# Editing a minibinder against TsaE

The target is the tRNA threonylcarbamoyladenosine biosynthesis protein TsaE, from the FCB group.

Target sequence: MTVAVEPVSAVGEFHPASASDTARLGLRLAAALKPGHLVALSGDLGAGKTCLIQGIAEGLGVTDIVNSPTFVLLNLYAGEDATGGELTVYHFDLYRLGSGEELEDIGGIEFFADPHGVSLVEWADRMPEVLPESRWEVCLEHGTTADERLIRWRHLVAKKVHGREIA

Starting binder: MSKKEHKKRLKDALKVIKSNAEELEKVIENGDFDPETLEEILELAIILSQHFKVLIKRAESAKQ

The two are predicted to dock like this:
Amino acid sequence: MTVAVEPVSAVGEFHPASASDTARLGLRLAAALKPGHLVALSGDLGAGKTCLIQGIAEGLGVTDIVNSPTFVLLNLYAGEDATGGELTVYHFDLYRLGSGEELEDIGGIEFFADPHGVSLVEWADRMPEVLPESRWEVCLEHGTTADERLIRWRHLVAKKVHGREIA
Amino acid sequence: MSKKEHKKRLKDALKVIKSNAEELEKVIENGDFDPETLEEILELAIILSQHFKVLIKRAESAKQ
């Protein structure tokens, strides 16, 4: 039995009622992602961000346990593209990032553009200047009651083109 | 994908493995084997094993 996952629209918001709802949104986000895309995650820390990332990674074919240890700048996970071909999920956590040089030393900015990868960037608002102009922005916010969450997203696409992308 | 591109992708994965292995070395050198330090060692070991899975997949892709 195959259950089709409805991809998200380019702009939207969602009010998950549970961790399961958040993970399901992650699957819907993954269905809208293509190789070379980057997801910039911002907003409140907590189980919601981790659940969303786990759902996105699952939707991209990752079968490994996905976590977010604060001392690791970059994790690599083996995923699959829509044809079952090789796809790398680049999981960045910029929380402890000291400088853009540290990111450059590992090759991080080059990985953002990998046509065989998808990048998930936590704490992306720590250094927004390193992010590509074309990206998915996803913001996680707390609601007014316990366990309430609001998730907003937008797919930013560079519009003016003279043979190249421009902001 | 060309041979040059496959070689670069293998080296890129290896570069990330080296970076996290250096972090593991620092944790081992600076720690006193308290529970927090041991947890960090275990987490980095798991992370490295996942990175080798990526390296293997990229090597398999180059064979095809």

Every structure and binding outcome here is a prediction from computer modeling, not a measurement.

Step 1. Q: Is the Ser19Met variant predicted to bind less well than the starting design? A: No, it is predicted to bind better. Ser19, in the binder's first helix, only grazes the target's Ile106, whereas methionine packs against it. A longer, greasy side chain probably suits this hydrophobic spot. The binder's Arg58 also gains a salt bridge to the target's Asp114. This variant becomes the parent, the best design so far and the base for further edits.

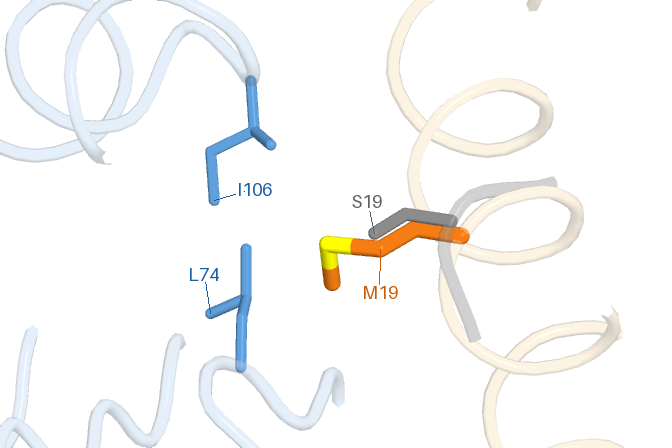
Ser19Met near Leu74 and Ile106, with the old side chain gray, the new one orange and target residues blue. Dashes in these pictures mark polar contacts in a single prediction; the text goes by what most predictions agree on, which may be fewer bonds.

Step 2. Q: What's the likely effect of Ile46Gln with His51Asp, both in the second helix? A: Likely a gain in predicted binding. Neither isoleucine nor glutamine at 46 holds a steady target contact here. Asp51 keeps histidine's hydrogen bond to the target's Leu76 backbone but gives up its packing on Asn75 and Leu76, while the binder's Leu44 picks up the target's Val72. These contacts do not clearly explain the gain, and neither edit can be credited alone. Both join the parent.

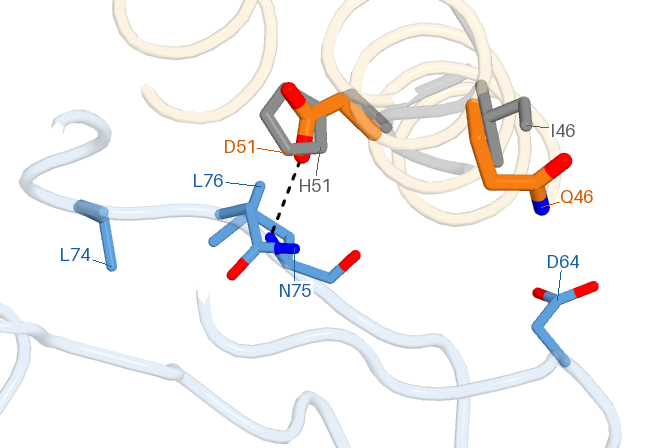
His51Asp and Ile46Gln, with the target's Asp64, Leu74, Asn75 and Leu76.

Step 3. Q: True or false: Glu40Ile strengthens predicted binding. A: False; it is essentially unchanged. Glutamate and isoleucine both rest against Phe71 in a target loop. Glutamate's carbon stem may already supply what the ring needs. The parent stays.

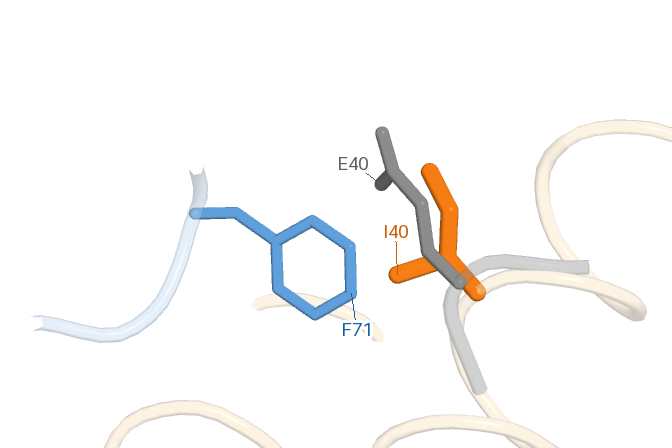
Glu40Ile beside the target's Phe71.

Step 4. Q: Is the Arg58Ile variant a weaker or stronger partner in the model? A: Much weaker, it appears. From the second helix, Arg58 forms a salt bridge with the target's Glu86 and hydrogen bonds with Thr88 and Tyr90. Isoleucine, short and nonpolar, merely brushes Glu86 and Thr88. Losing that polar network is the likely cost, and the edit is dropped.

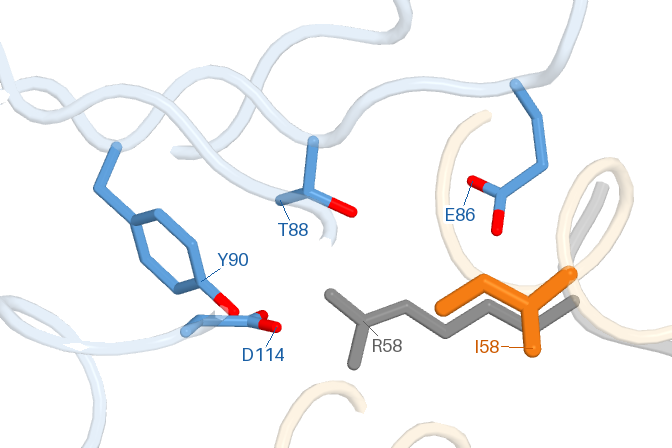
Arg58Ile with the target's Glu86, Thr88, Tyr90 and Asp114.

Step 5. Q: What would you expect from Glu23Lys? A: Expect roughly unchanged binding. Glu23, in the first helix, hardly reaches the target's Phe71. Lysine hydrogen bonds to that residue's backbone and packs on Phe71 and Val72, yet these additions bring no clear benefit, perhaps because pinning down a flexible side chain has its own price. Glu23 remains.

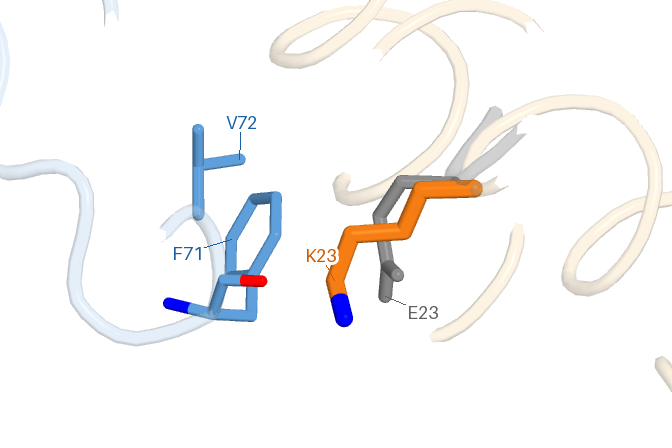
Glu23Lys near the target's Phe71 and Val72.

Step 6. Q: Is the variant with Lys15Tyr and Val54Phe predicted to bind less well than the parent? A: Yes, far less well. Tyr15 packs on the target's Ile106 as lysine does, and Phe54 adds Thr88 to valine's contacts with Leu76, Tyr77 and Ala78. However, the binder's Lys8 and Arg9 lose salt bridges to the target's Glu110 and Glu86, although Lys57 gains one to Asp64. The added bulk may shift how the helices sit, but we cannot tell which edit is responsible. Neither is kept.

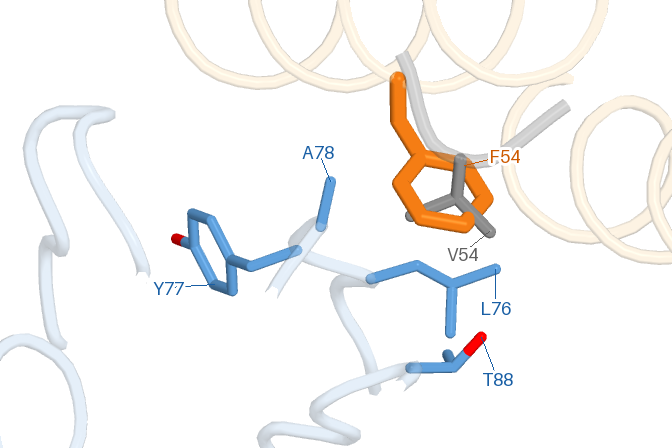
Val54Phe with the target's Leu76, Tyr77, Ala78 and Thr88.

Step 7. Q: What's the likely effect of Lys53Ala? A: Likely no real change in predicted binding. Lys53, in the second helix, packs on the target's Asp64 and forms a salt bridge with it; alanine makes no lasting contact. The bridge seems dispensable, though new contacts from the binder's Val27 and Glu43 may compensate. The parent keeps its lysine.

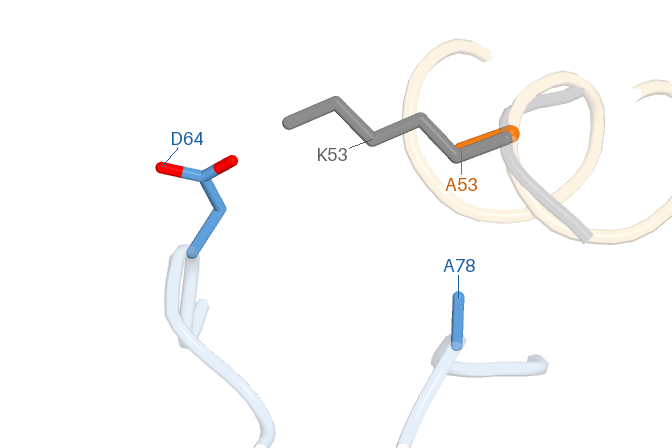
Lys53Ala near the target's Asp64 and Ala78.

Step 8. Q: True or false: Ile47Trp with Arg58Gln strengthens predicted binding. A: False; it gets much weaker. Trp47 packs on the same target residues as isoleucine: Pro69, Val72 and Asn75. Gln58 retains the hydrogen bond to Thr88 but loses Tyr90 and the Glu86 salt bridge. Given step 4, the missing arginine could be enough to explain the fall, leaving tryptophan's own effect unknown. Both edits are discarded.

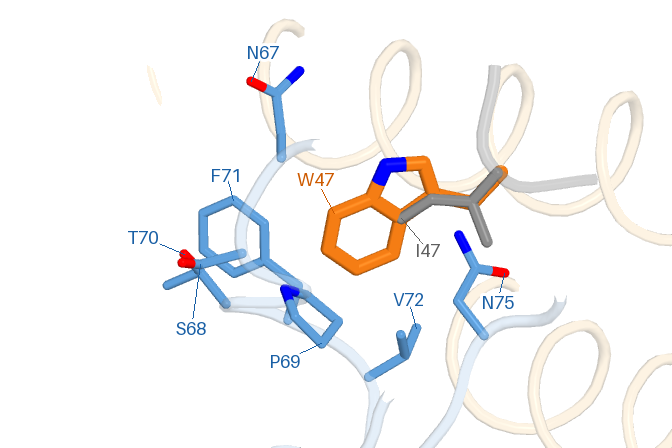
Ile47Trp with the target's Pro69, Val72, Asn75 and neighboring loop residues.

Step 9. Q: Is the Asp12Gly variant a weaker or stronger partner in the model? A: Apparently neither. Asp12, in the first helix, packs on the target's Phe111 but sits near the like-charged Glu110. Glycine removes that repulsion along with most of the packing, and the binder's Lys8 loses its bridge to Glu110. These effects may cancel. Asp12 stays.

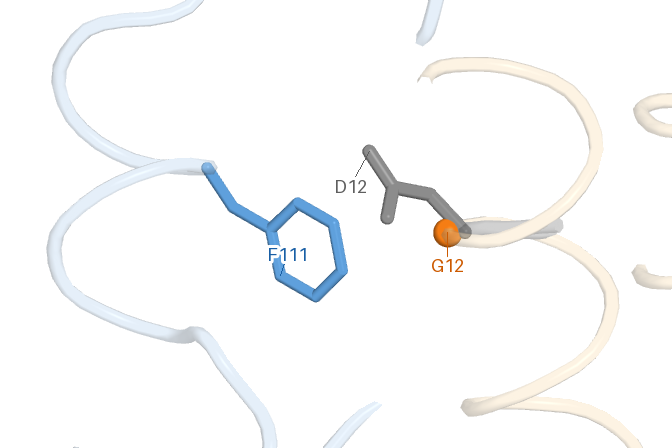
Asp12Gly beside the target's Phe111.

Step 10. Q: What would you expect from Ser61Val? A: Expect stronger binding, probably. Near the end of the second helix, serine scarcely meets the target's Glu86, while valine packs against it, plausibly along its carbon stem. Other contacts shift too: the binder's Val27 gains the target's Phe71, and Glu43 gains Asn67 and Pro69, while some packing by Met19, Leu44 and Lys53 is lost. The benefit may therefore not be purely local. Val61 enters the parent.

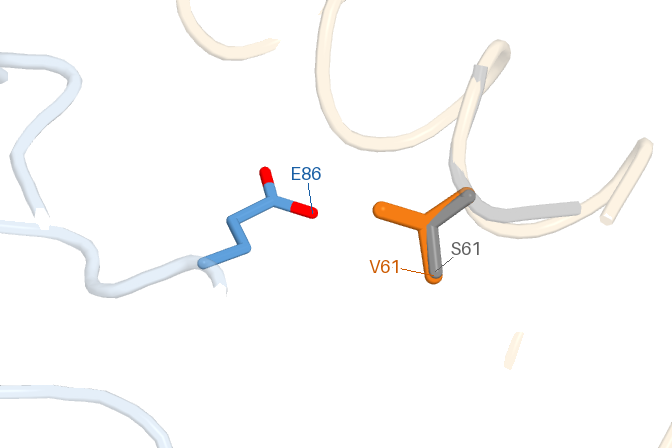
Ser61Val beside the target's Glu86.

Step 11. Q: Is the variant with Ile47Tyr and Arg58Asn predicted to bind less well than the parent? A: Yes, by a wide margin. Tyr47 keeps the target's Val72 and Asn75, trades Ser68 for Pro69 and Thr70, and hydrogen bonds to the Thr70 backbone. Arg58 in this parent bonds to Thr88 and Tyr90 and pairs with Asp114, whereas asparagine only skims Thr88. Losing arginine is again the likely cause, although the edits are not separated. Neither is carried forward.

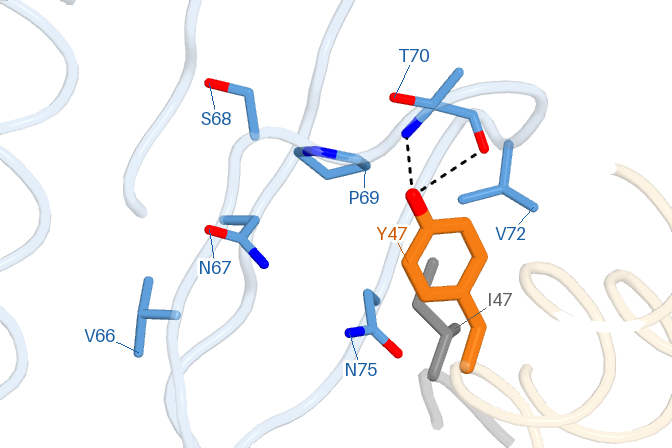
Ile47Tyr with the target's Ser68, Pro69, Thr70, Val72 and Asn75.

Step 12. Q: What's the likely effect of Ala13Gly? A: Likely no real change in predicted binding. Both residues make only glancing contact with the target's Leu76, so this first-helix methyl group appears to contribute little. The parent is retained.

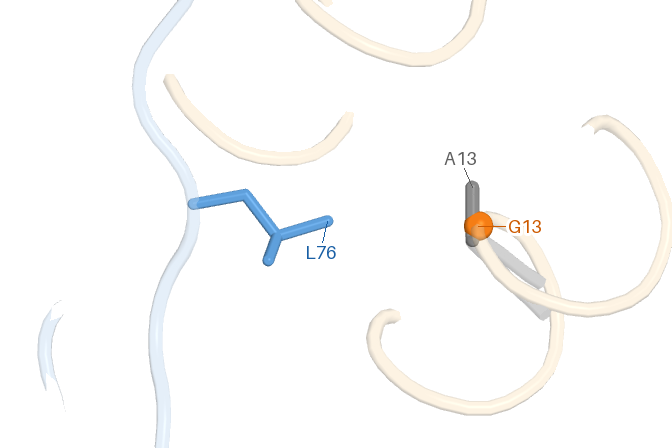
Ala13Gly near the target's Leu76.

Step 13. Q: True or false: Met1His with Glu40Ala strengthens predicted binding. A: False; it gets weaker. At the binder's N-terminus, histidine packs on the target's His116 just as methionine does. Ala40 largely lets go of the target's Phe71, and the binder's Val27 and Glu43 lose their contacts with the same loop. Since isoleucine is tolerated at 40, alanine may simply be too short, but an effect of His1 cannot be excluded. Both edits are set aside.

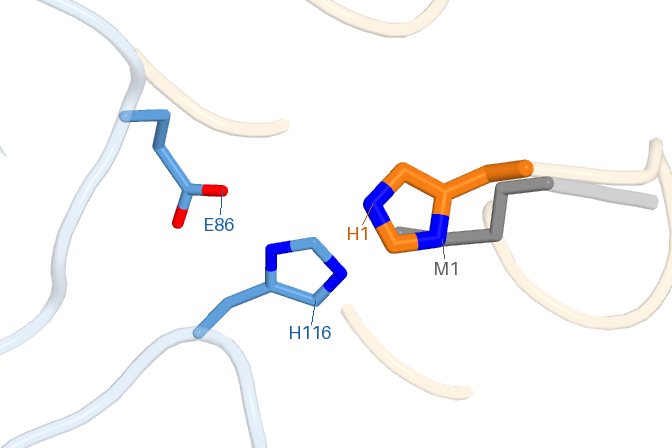
Met1His with the target's Glu86 and His116.

Step 14. Q: Is the Lys15Arg variant a weaker or stronger partner in the model? A: Neither, it seems. Lys15 hydrogen bonds to the target's Asp105 backbone and packs on Ile106; arginine bonds to the Ile106 backbone instead. Either long, positive side chain can evidently reach the backbone of this target helix. Lys15 remains.

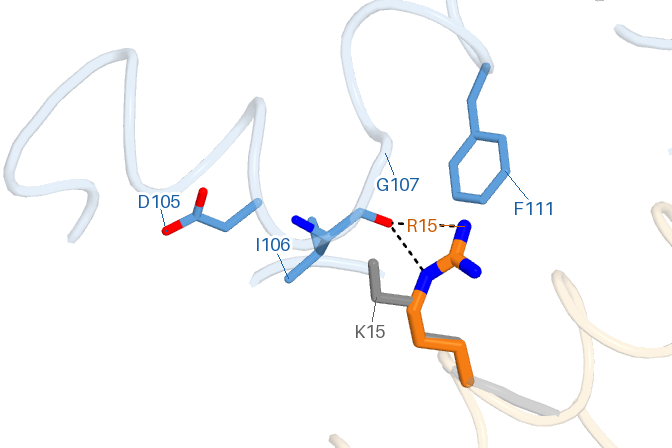
Lys15Arg with the target's Asp105, Ile106, Gly107 and Phe111.

Step 15. Q: What would you expect from Arg58Tyr? A: Expect much weaker binding. Tyrosine packs on the target's Thr88 and hydrogen bonds to it, but lacks arginine's links to Tyr90 and Asp114. The binder's Arg9 also loses Asp114 and His116. Size and a hydroxyl group apparently cannot replace a positive charge with several hydrogen-bond donors. Arg58 stays.

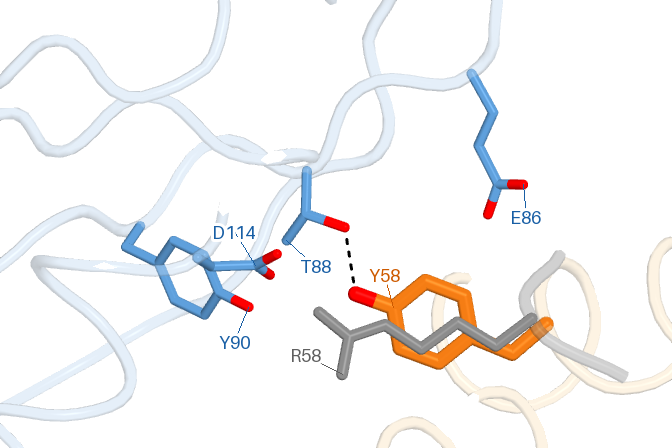
Arg58Tyr with the target's Glu86, Thr88, Tyr90 and Asp114.

Step 16. Q: Is the Lys53Gly variant predicted to bind less well than the parent? A: Yes, less well. Glycine gives up the salt bridge to the target's Asp64 and only brushes Ala78. Yet alanine loses that bridge without penalty in step 7, on an earlier parent, so a likelier cause is that glycine loosens the helix. The binder's Val27 and Glu43 also lose their target contacts. The edit is not kept.

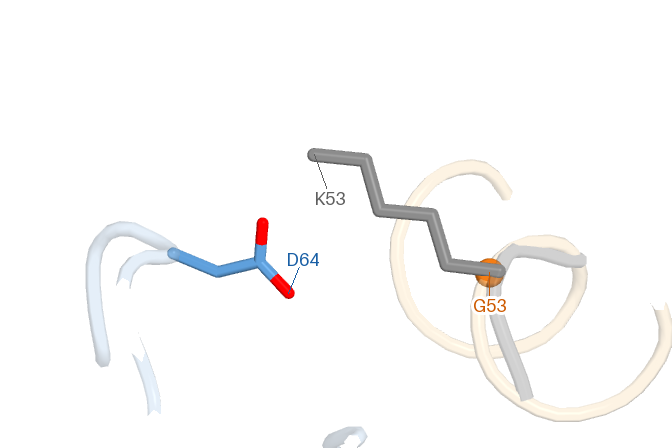
Lys53Gly near the target's Asp64.

The best design is the parent from step 10, carrying Ser19Met, Ile46Gln, His51Asp and Ser61Val. It is predicted to bind far better than the start, with a confidently modeled interface.

Final binder: MSKKEHKKRLKDALKVIKMNAEELEKVIENGDFDPETLEEILELAQILSQDFKVLIKRAEVAKQ

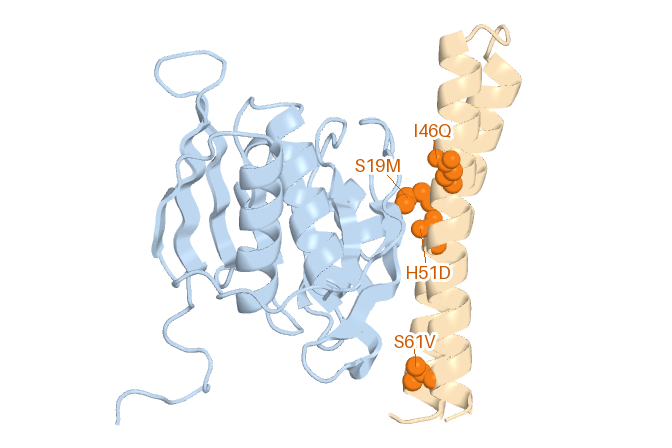
The final complex, with the target pale blue, the binder pale orange and side chains that differ from the start as orange spheres.

What does this target want from a binder? Above all, the predictions favor arginine at binder position 58, hydrogen bonding to the target's Thr88 and Tyr90 and pairing with Glu86 or Asp114. Every variant without it fares far worse. They also favor nonpolar side chains long enough to make contact, with Met19 on the target's Ile106 and Val61 on Glu86. Gln46, which packs on the target's Val66 in the final model, and Asp51, bonded to the Leu76 backbone, are supported only as a pair.

Around these, the binder's Val16, Ile47 and Val54 provide hydrophobic packing along the target's Leu74 to Ala78 strand, while Lys8 and Arg9 meet the acidic Glu110 and Asp114; none is tested alone. Position 15 accepts lysine or arginine, position 40 accepts glutamate or isoleucine, and positions 12, 13 and 23 tolerate the edits tried. The predictions argue against glycine at 53 and, less firmly because those edits come in pairs, against aromatic rings at 15, 47 and 54 or trimming position 40 to alanine.